# Fitting a minibinder to a pyrophosphokinase

How does a small protein grip a surface that mixes aromatic rings with both kinds of charge? Burying a ring can be favorable, but burying a charge without a partner is costly. Our target, 2-amino-4-hydroxy-6-hydroxymethyldihydropteridine pyrophosphokinase from Bacteroidota, poses this problem to a 63-residue binder.

Target sequence: MNQSILVIGGNLGPREQHLQQAVSLIHAEAGPVRKASALYETAAWGKVEQPAYLNQALLIDTVLEAPALLEKLLEIEHRIGRIRREKWGARVIDIDIIFYNDAIIQTPTLKVPHPQMQHRRFVLVPIVEIAPDWVHPLLGRNMVELLEQTSDTLEVRKVQ

Starting binder: MEKEILEKLELFKKGKISLQEFFEFYWKKRAADMSFRMAKFDFGRFLDKNGVEIEEEEILNLP

Here is the predicted structure of the unmutated complex.
Amino acid sequence: MNQSILVIGGNLGPREQHLQQAVSLIHAEAGPVRKASALYETAAWGKVEQPAYLNQALLIDTVLEAPALLEKLLEIEHRIGRIRREKWGARVIDIDIIFYNDAIIQTPTLKVPHPQMQHRRFVLVPIVEIAPDWVHPLLGRNMVELLEQTSDTLEVRKVQ
Amino acid sequence: MEKEILEKLELFKKGKISLQEFFEFYWKKRAADMSFRMAKFDFGRFLDKNGVEIEEEEILNLP
């Protein structure tokens, strides 16, 4: 049994329903969701008319190896977002693998830990809620330390 | 949409900045609130609308 931290996100249409659908499919097909963060909204100050993004972190158990997990998660994304198949089409949902055990994976199709996760509050804030003590296997710091050290100033707020 | 983004587009077309340099500028100015792959798809859409042919793989492989 392996542990993985995922971040899921979306801003199109019924965002909360799409996120809930992703959680249900992940739980059924990739492995049990052990913890789910609250939903977090990114602030777009000065662009009030643009839809805000919702993000959520998940801690899952899975029997899938990392490449198979990626394949399953991409299939789930396609099923939720079946509205469009255009090149560069709008994406309904993204499901990103942030951690997979303490593995360091760097292949053309899969990079774990995600190489930008330490630079983005929309990832770090929800992960701190569910796994504050999780240690980044390359950087040697936990999620609280990464959030404190990031230079990202994007406002990320919990949805009530 | 802003003059700054269009100026960077012209620099990219002239080979003065790399695709990675342009994407880094682009997402900070226009897509900072988007998830990782949504920002990449938004950038690809922008390039396509402005007549730049680019492979999906090239965009997805950006950091």

Every structure and binding effect here comes from computation, with nothing measured. Each step alters the parent, the best design so far. Changed residues always belong to the binder, and the partners they touch belong to the target.

## Step 1: D33L/R45Y

Problem: Loop residue D33 rests on target Y53 and has a backbone hydrogen bond to T42. R45, in helix 3, lies against W88 and bonds to its backbone. Is D33L/R45Y predicted to bind worse than the parent?

Solution: Yes, worse. No reliable bound structure emerges, so we cannot say which change is responsible. We keep the starting design.

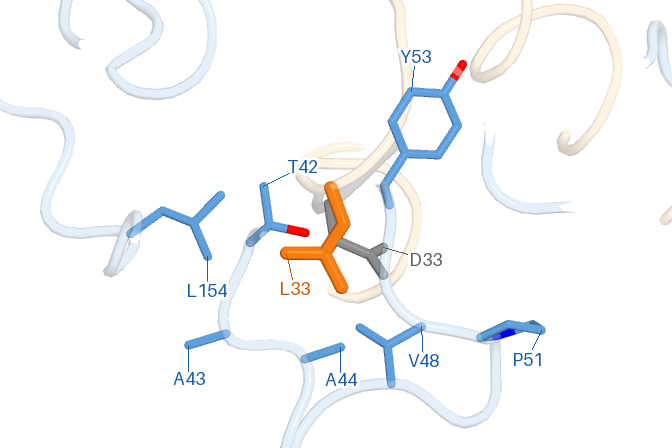
D33L near T42 and Y53, with the old side chain gray, the new one orange and target residues blue. In every panel, a dashed line is a polar contact in that particular model; the description keeps to bonds found in a majority of the models.

## Step 2: F41I/N61E

Problem: F41, in helix 3, contacts target W88 and R91, while N61, in helix 4, grazes P108. Should we expect F41I/N61E to be a downgrade?

Solution: No, a predicted upgrade, and our new parent. I41 keeps W88, and E61 settles against P108 with a backbone hydrogen bond to K111. Binder P63 also reaches target P115, although binder M38 loses its hold on D94. A better-seated tail may explain the gain.

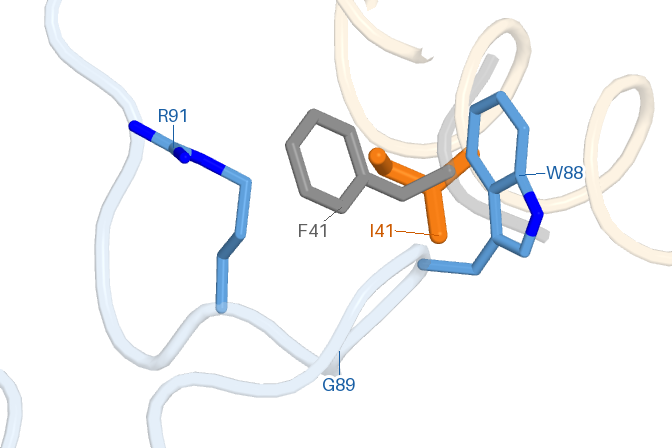
F41I beside target W88 and R91.

## Step 3: K28Y/M38S/E56R

Problem: K28, in helix 2, has no lasting partner. M38, in helix 3, touches target Y53 and R91. E56, in helix 4, lies against K87 and W88, bonding to the latter's backbone. Is K28Y/M38S/E56R predicted to be an improvement?

Solution: Yes, and all three carry forward. Y28 hydrogen-bonds to R120 and, through its backbone, to W45. S38 bonds to D94 through both side chain and backbone, plausibly because a small hydroxyl suits that carboxylate. R56 bonds to the K87 backbone, despite the nearby positive charge of R91. None earns the credit alone.

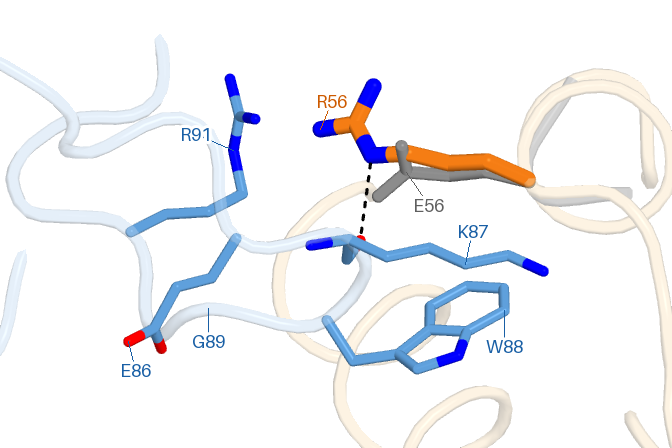
E56R beside target K87, W88 and R91.

## Step 4: F36L/I54M

Problem: F36, in helix 3, nestles among target D96, H114, Q116, R120, F122 and V123. Loop residue I54 touches W88 and makes a backbone bond to K87. How does F36L/I54M compare with the parent in predicted affinity?

Solution: It falls far short, with no dependable pose. Leucine may fill the pocket less well than a flat ring, though I54M could also contribute.

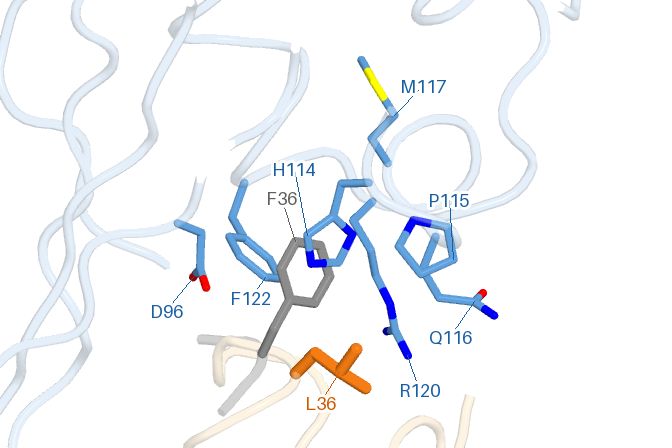
F36L among target H114, R120 and F122.

## Step 5: W27Y/I54L/I59V

Problem: W27, in helix 2, leans on target R120. I54 contacts K87 and W88, and I59, in helix 4, touches W88. Which label fits the prediction for W27Y/I54L/I59V: beneficial, detrimental or neutral?

Solution: Beneficial, so this becomes the parent. Y27 both packs against R120 and hydrogen-bonds to it, a pairing that may favor tyrosine here. L54 keeps only the K87 backbone bond, V59 stays on W88, and binder A32 regains a backbone bond to R120.

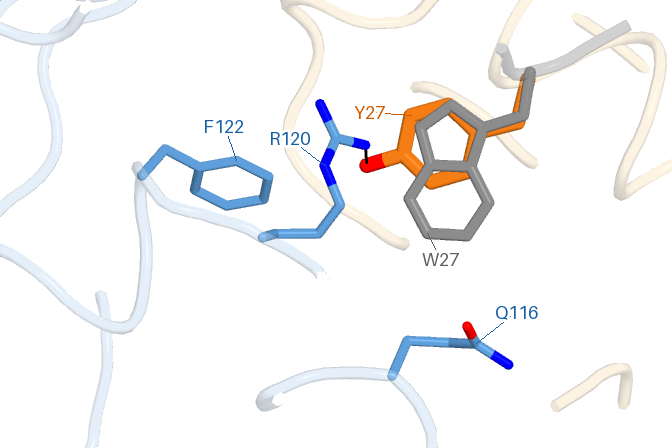
W27Y beside target R120 and Q116.

## Step 6: R30Y/A32G/G44A

Problem: R30, in helix 2, sits near the like charge of target K47. Loop residue A32 makes a backbone bond to R120, and G44, in helix 3, skims W88. Is R30Y/A32G/G44A expected to bind worse?

Solution: Yes, far worse. Y30 only brushes W45, and G32 loses the R120 bond. A44 packs against W88, but binder R56 loses both W88 and its bond to K87. Those losses apparently outweigh any relief from repulsion.

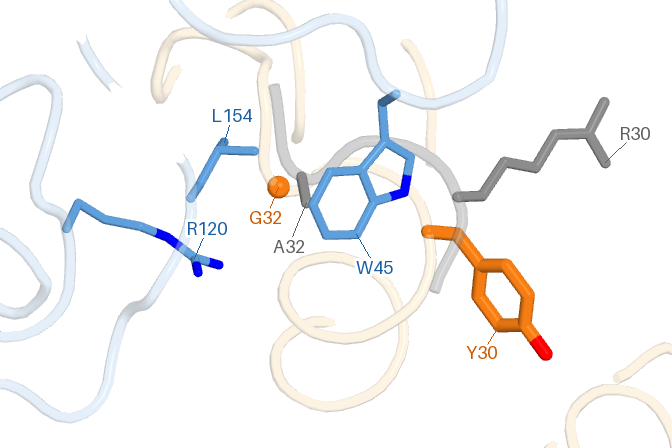
A32G and R30Y near target W45 and R120.

## Step 7: D33A/M34Y

Problem: D33 now only skirts the target, including T42 through W45, while its loop neighbor M34 rests on Y53. Should D33A/M34Y be considered a downgrade?

Solution: Yes, a large predicted downgrade. A33 touches A43 and A44 and makes a backbone bond to T42, and Y34 keeps Y53. However, binder A32 and E61 lose their backbone bonds to R120 and K111. The local gains may come at the expense of the overall fit.

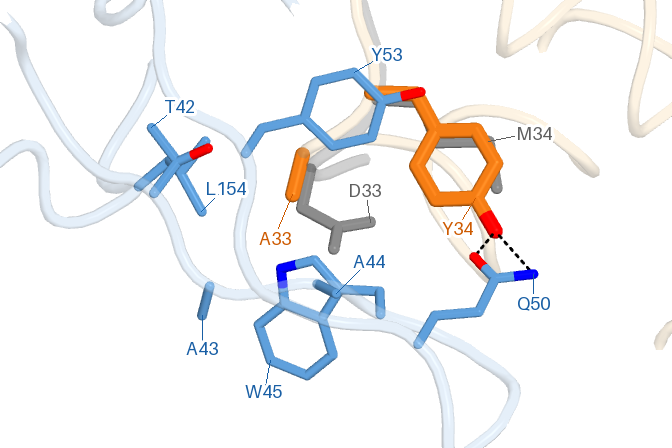
D33A and M34Y near target T42, A44 and Y53.

## Step 8: I41V/E55D

Problem: I41 contacts target W88 and R91, and loop residue E55 hardly reaches K87 and W88. Is I41V/E55D predicted to improve on the parent?

Solution: No, they are roughly equal, and the parent stays. V41 keeps both partners and D55 remains peripheral, so losing one carbon from each seems tolerable.

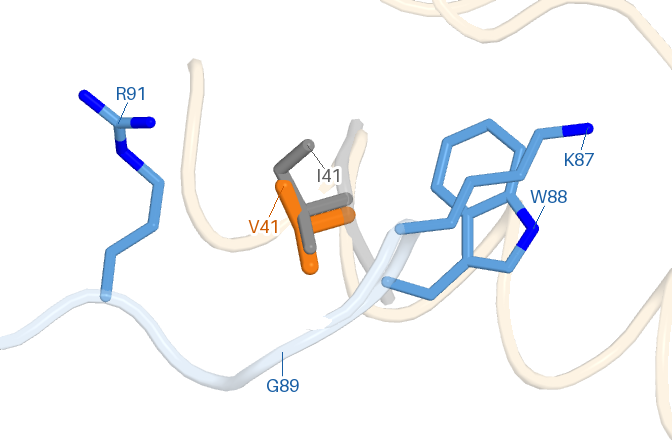
I41V beside target W88 and R91.

## Step 9: F36Y/R45T/E55Q

Problem: F36 occupies the pocket around target F122, R45 holds W88, and E55 lies at the fringe near K87. How does F36Y/R45T/E55Q compare in expected affinity?

Solution: It falls far below the parent and finds no trustworthy pose. The pocket may not accommodate a hydroxyl, or threonine may be too short to hold W88.

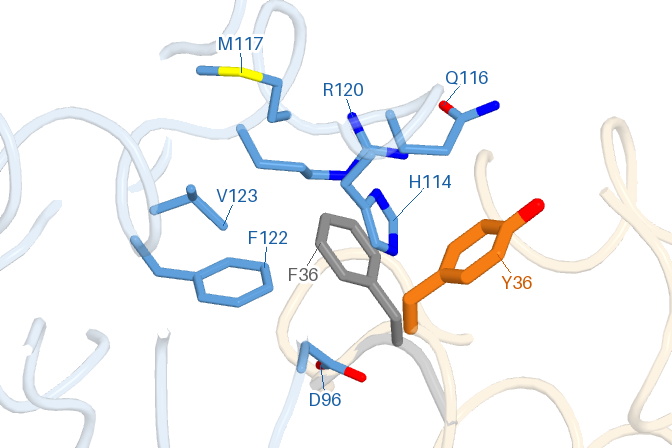
F36Y among target D96, H114, R120 and F122.

## Step 10: S35A/R56E

Problem: Loop residue S35 hydrogen-bonds to target D94. R56 bonds to the K87 backbone and packs against K87 and W88, close to R91. Is the predicted effect of S35A/R56E beneficial, detrimental or neutral?

Solution: Strongly detrimental, leaving no credible complex. Alanine has no hydroxyl to offer D94, and glutamate cannot donate arginine's side-chain hydrogen bonds. Either could matter.

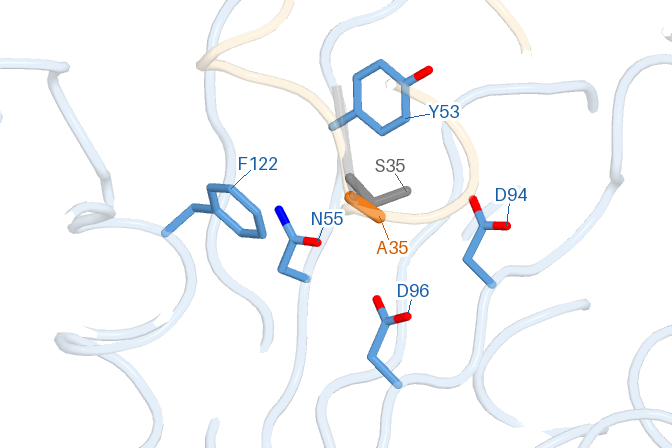
S35A near target Y53 and D94.

## Step 11: E24F/A31V

Problem: E24, in helix 2, grazes target Q116, and loop residue A31 has no regular contact. Does E24F/A31V bind worse than the parent in the model?

Solution: No, better, and we carry both forward. F24 packs against Q116, V31 brushes W45, and binder Y28 recovers its backbone bond to W45. The ring probably covers more surface at this edge without burying a charge.

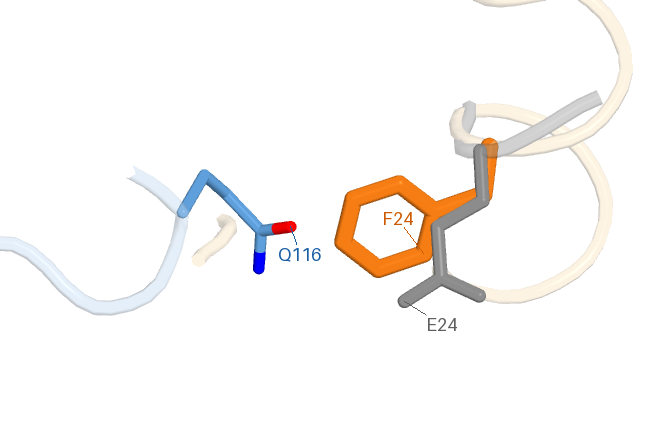
E24F beside target Q116.

## Step 12: D33G/R56E

Problem: D33 now rests on target W45, while R56 holds K87 and W88. Do we expect D33G/R56E to be a downgrade?

Solution: Yes, a steep one in the prediction, with no settled binding mode. Glycine may loosen the loop, but R56E also appears in step 10, so it remains a suspect.

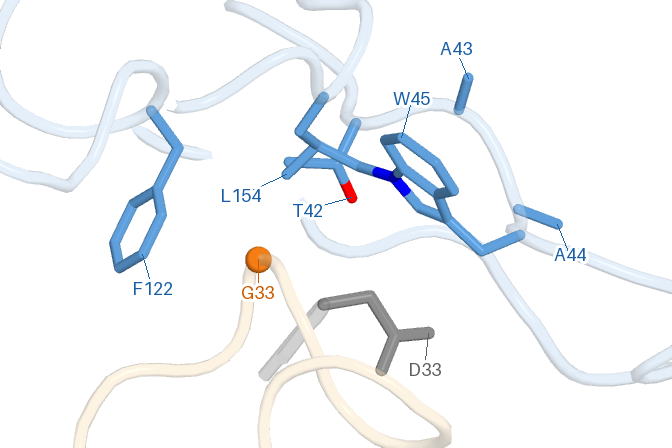
D33G near target A44 and W45.

## Step 13: F24L/S38D/G44R

Problem: F24 covers target Q116, S38 hydrogen-bonds to D94, and G44 lies just off W88. Is F24L/S38D/G44R a predicted improvement?

Solution: No, a long step backward, without a reliable pose. D38 would put one carboxylate against another, and R44 might crowd W88, although neither is tested alone.

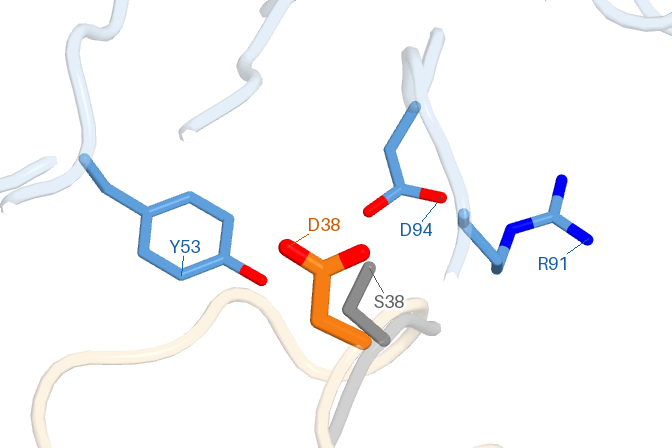
S38D near target D94 and R91, with the variant laid onto the earlier design's pose.

## Step 14: F24E/R56E

Problem: F24 sits on target Q116, and R56 lies along K87 and W88. How does F24E/R56E, which restores two starting residues, compare in predicted affinity?

Solution: It falls far short. E24 finds no stable partner, and binder A32 loses its R120 bond. E56 still touches K87 and W88, but bonds to the backbone of W88 instead of K87. Charge alone would favor glutamate near R91, so arginine's reach and bonding may count for more.

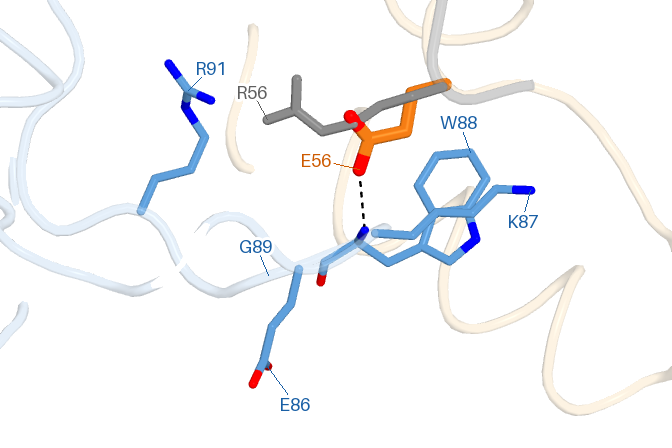
R56E beside target K87, W88 and R91.

## Step 15: F36H/E55Y/P63K

Problem: F36 fills the pocket lined by target H114 and F122, E55 skims K87 and W88, and terminal P63 rests on P115. Which label do we predict for F36H/E55Y/P63K: beneficial, detrimental or neutral?

Solution: Severely detrimental, and no convincing pose forms. Leucine, tyrosine and histidine at position 36 all share this result. That suggests a need for a nonpolar ring, though each comes with other changes.

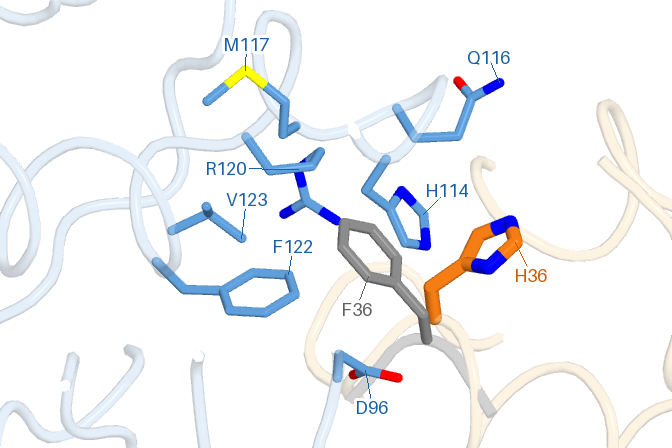
F36H among target H114, R120 and F122, with the variant laid onto the earlier design's pose.

## Step 16: K29W/A32W/R56D

Problem: K29, in helix 2, grazes target W45. A32 touches W45 and makes a backbone bond to R120, and R56 holds K87 and W88. Is K29W/A32W/R56D predicted to bind worse?

Solution: Yes, much worse. W29 stays marginal, W32 adds contacts with L154 and D152, and D56 forms a salt bridge with K87. Binder Y27 loses its packing on R120, and binder L54 its bond to K87. With so many gains, the contacts do not readily explain the drop.

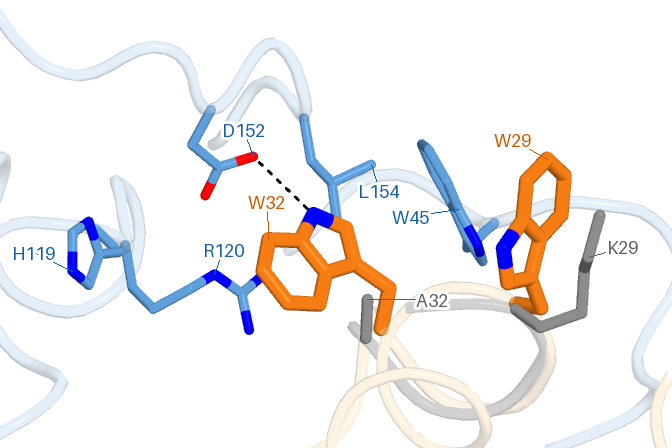
A32W and K29W near target W45, R120, D152 and L154.

## Step 17: Y27R/R37Y

Problem: Y27 packs against target R120 and bonds to it. R37, in helix 3, forms salt bridges with E77 and D96 and bonds to the I95 backbone, near R91. Should Y27R/R37Y count as a downgrade?

Solution: Yes, a major predicted downgrade. R27 bonds to Q116 but brings positive charge close to R120. Y37 touches R91 and D94 and bonds to the G89 backbone, yet both salt bridges vanish. Each change seems to spoil a chemical match.

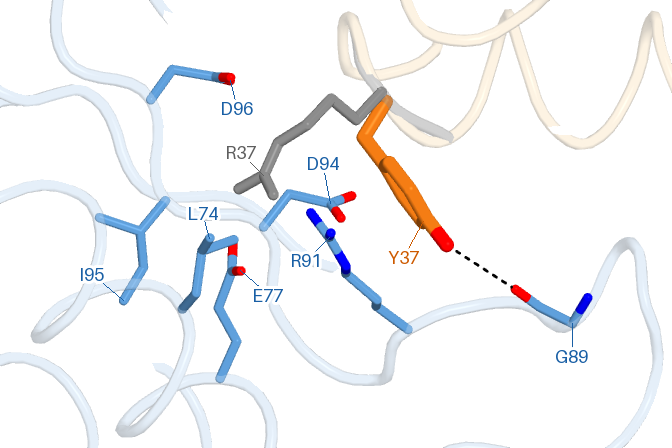
R37Y among target E77, R91, D94 and D96.

## Step 18: R45Y/R56Y

Problem: R45 and R56 both lie against target W88, bonding to the backbones of W88 and K87 respectively. Is R45Y/R56Y expected to be an improvement?

Solution: No, it is predicted to be far weaker. The tyrosines preserve the packing, but both hydrogen bonds disappear. This target loop seems to need its backbone engaged as well as its ring covered.

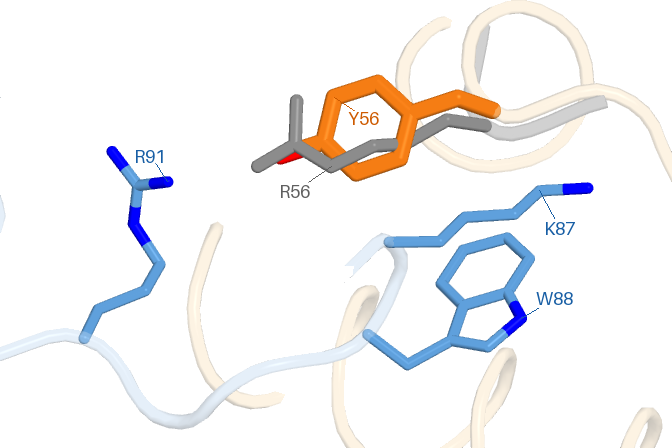
R56Y beside target K87 and W88.

## What this target wants

The best design comes from step 11 and accumulates E24F/W27Y/K28Y/A31V/M38S/F41I/I54L/E56R/I59V/N61E. It has a confidently modelled interface and is predicted to bind far better than the start.

Final binder: MEKEILEKLELFKKGKISLQEFFFFYYYKRVADMSFRSAKIDFGRFLDKNGVELEREEVLELP

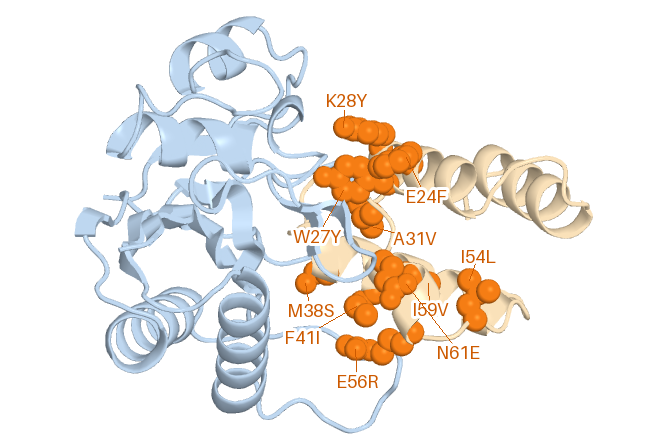
The final complex, with the target pale blue, the binder pale orange and side chains that differ from the start as orange spheres.

Because the changes come in groups, advice on single positions is inference. At the center, the predictions favor binder F36 in the pocket around target F122, R37 between target E77 and D96, and small hydroxyl side chains at 35 and 38 beside target D94.

Around target W88, they favor arginines at binder 45 and 56 to bond to the loop's backbone, and a branched aliphatic residue at 41. On the other flank, they favor aromatics at binder 24, 27 and 28 near target Q116, R120 and W45, with A32 and D33 retained. The tail contributes E61 and P63 against target P108, K111 and P115.

The predictions argue against replacing F36 or those three arginines, and against setting an acid beside target D94 or a base at binder 27 beside target R120. They also warn against trading established backbone hydrogen bonds for extra bulk.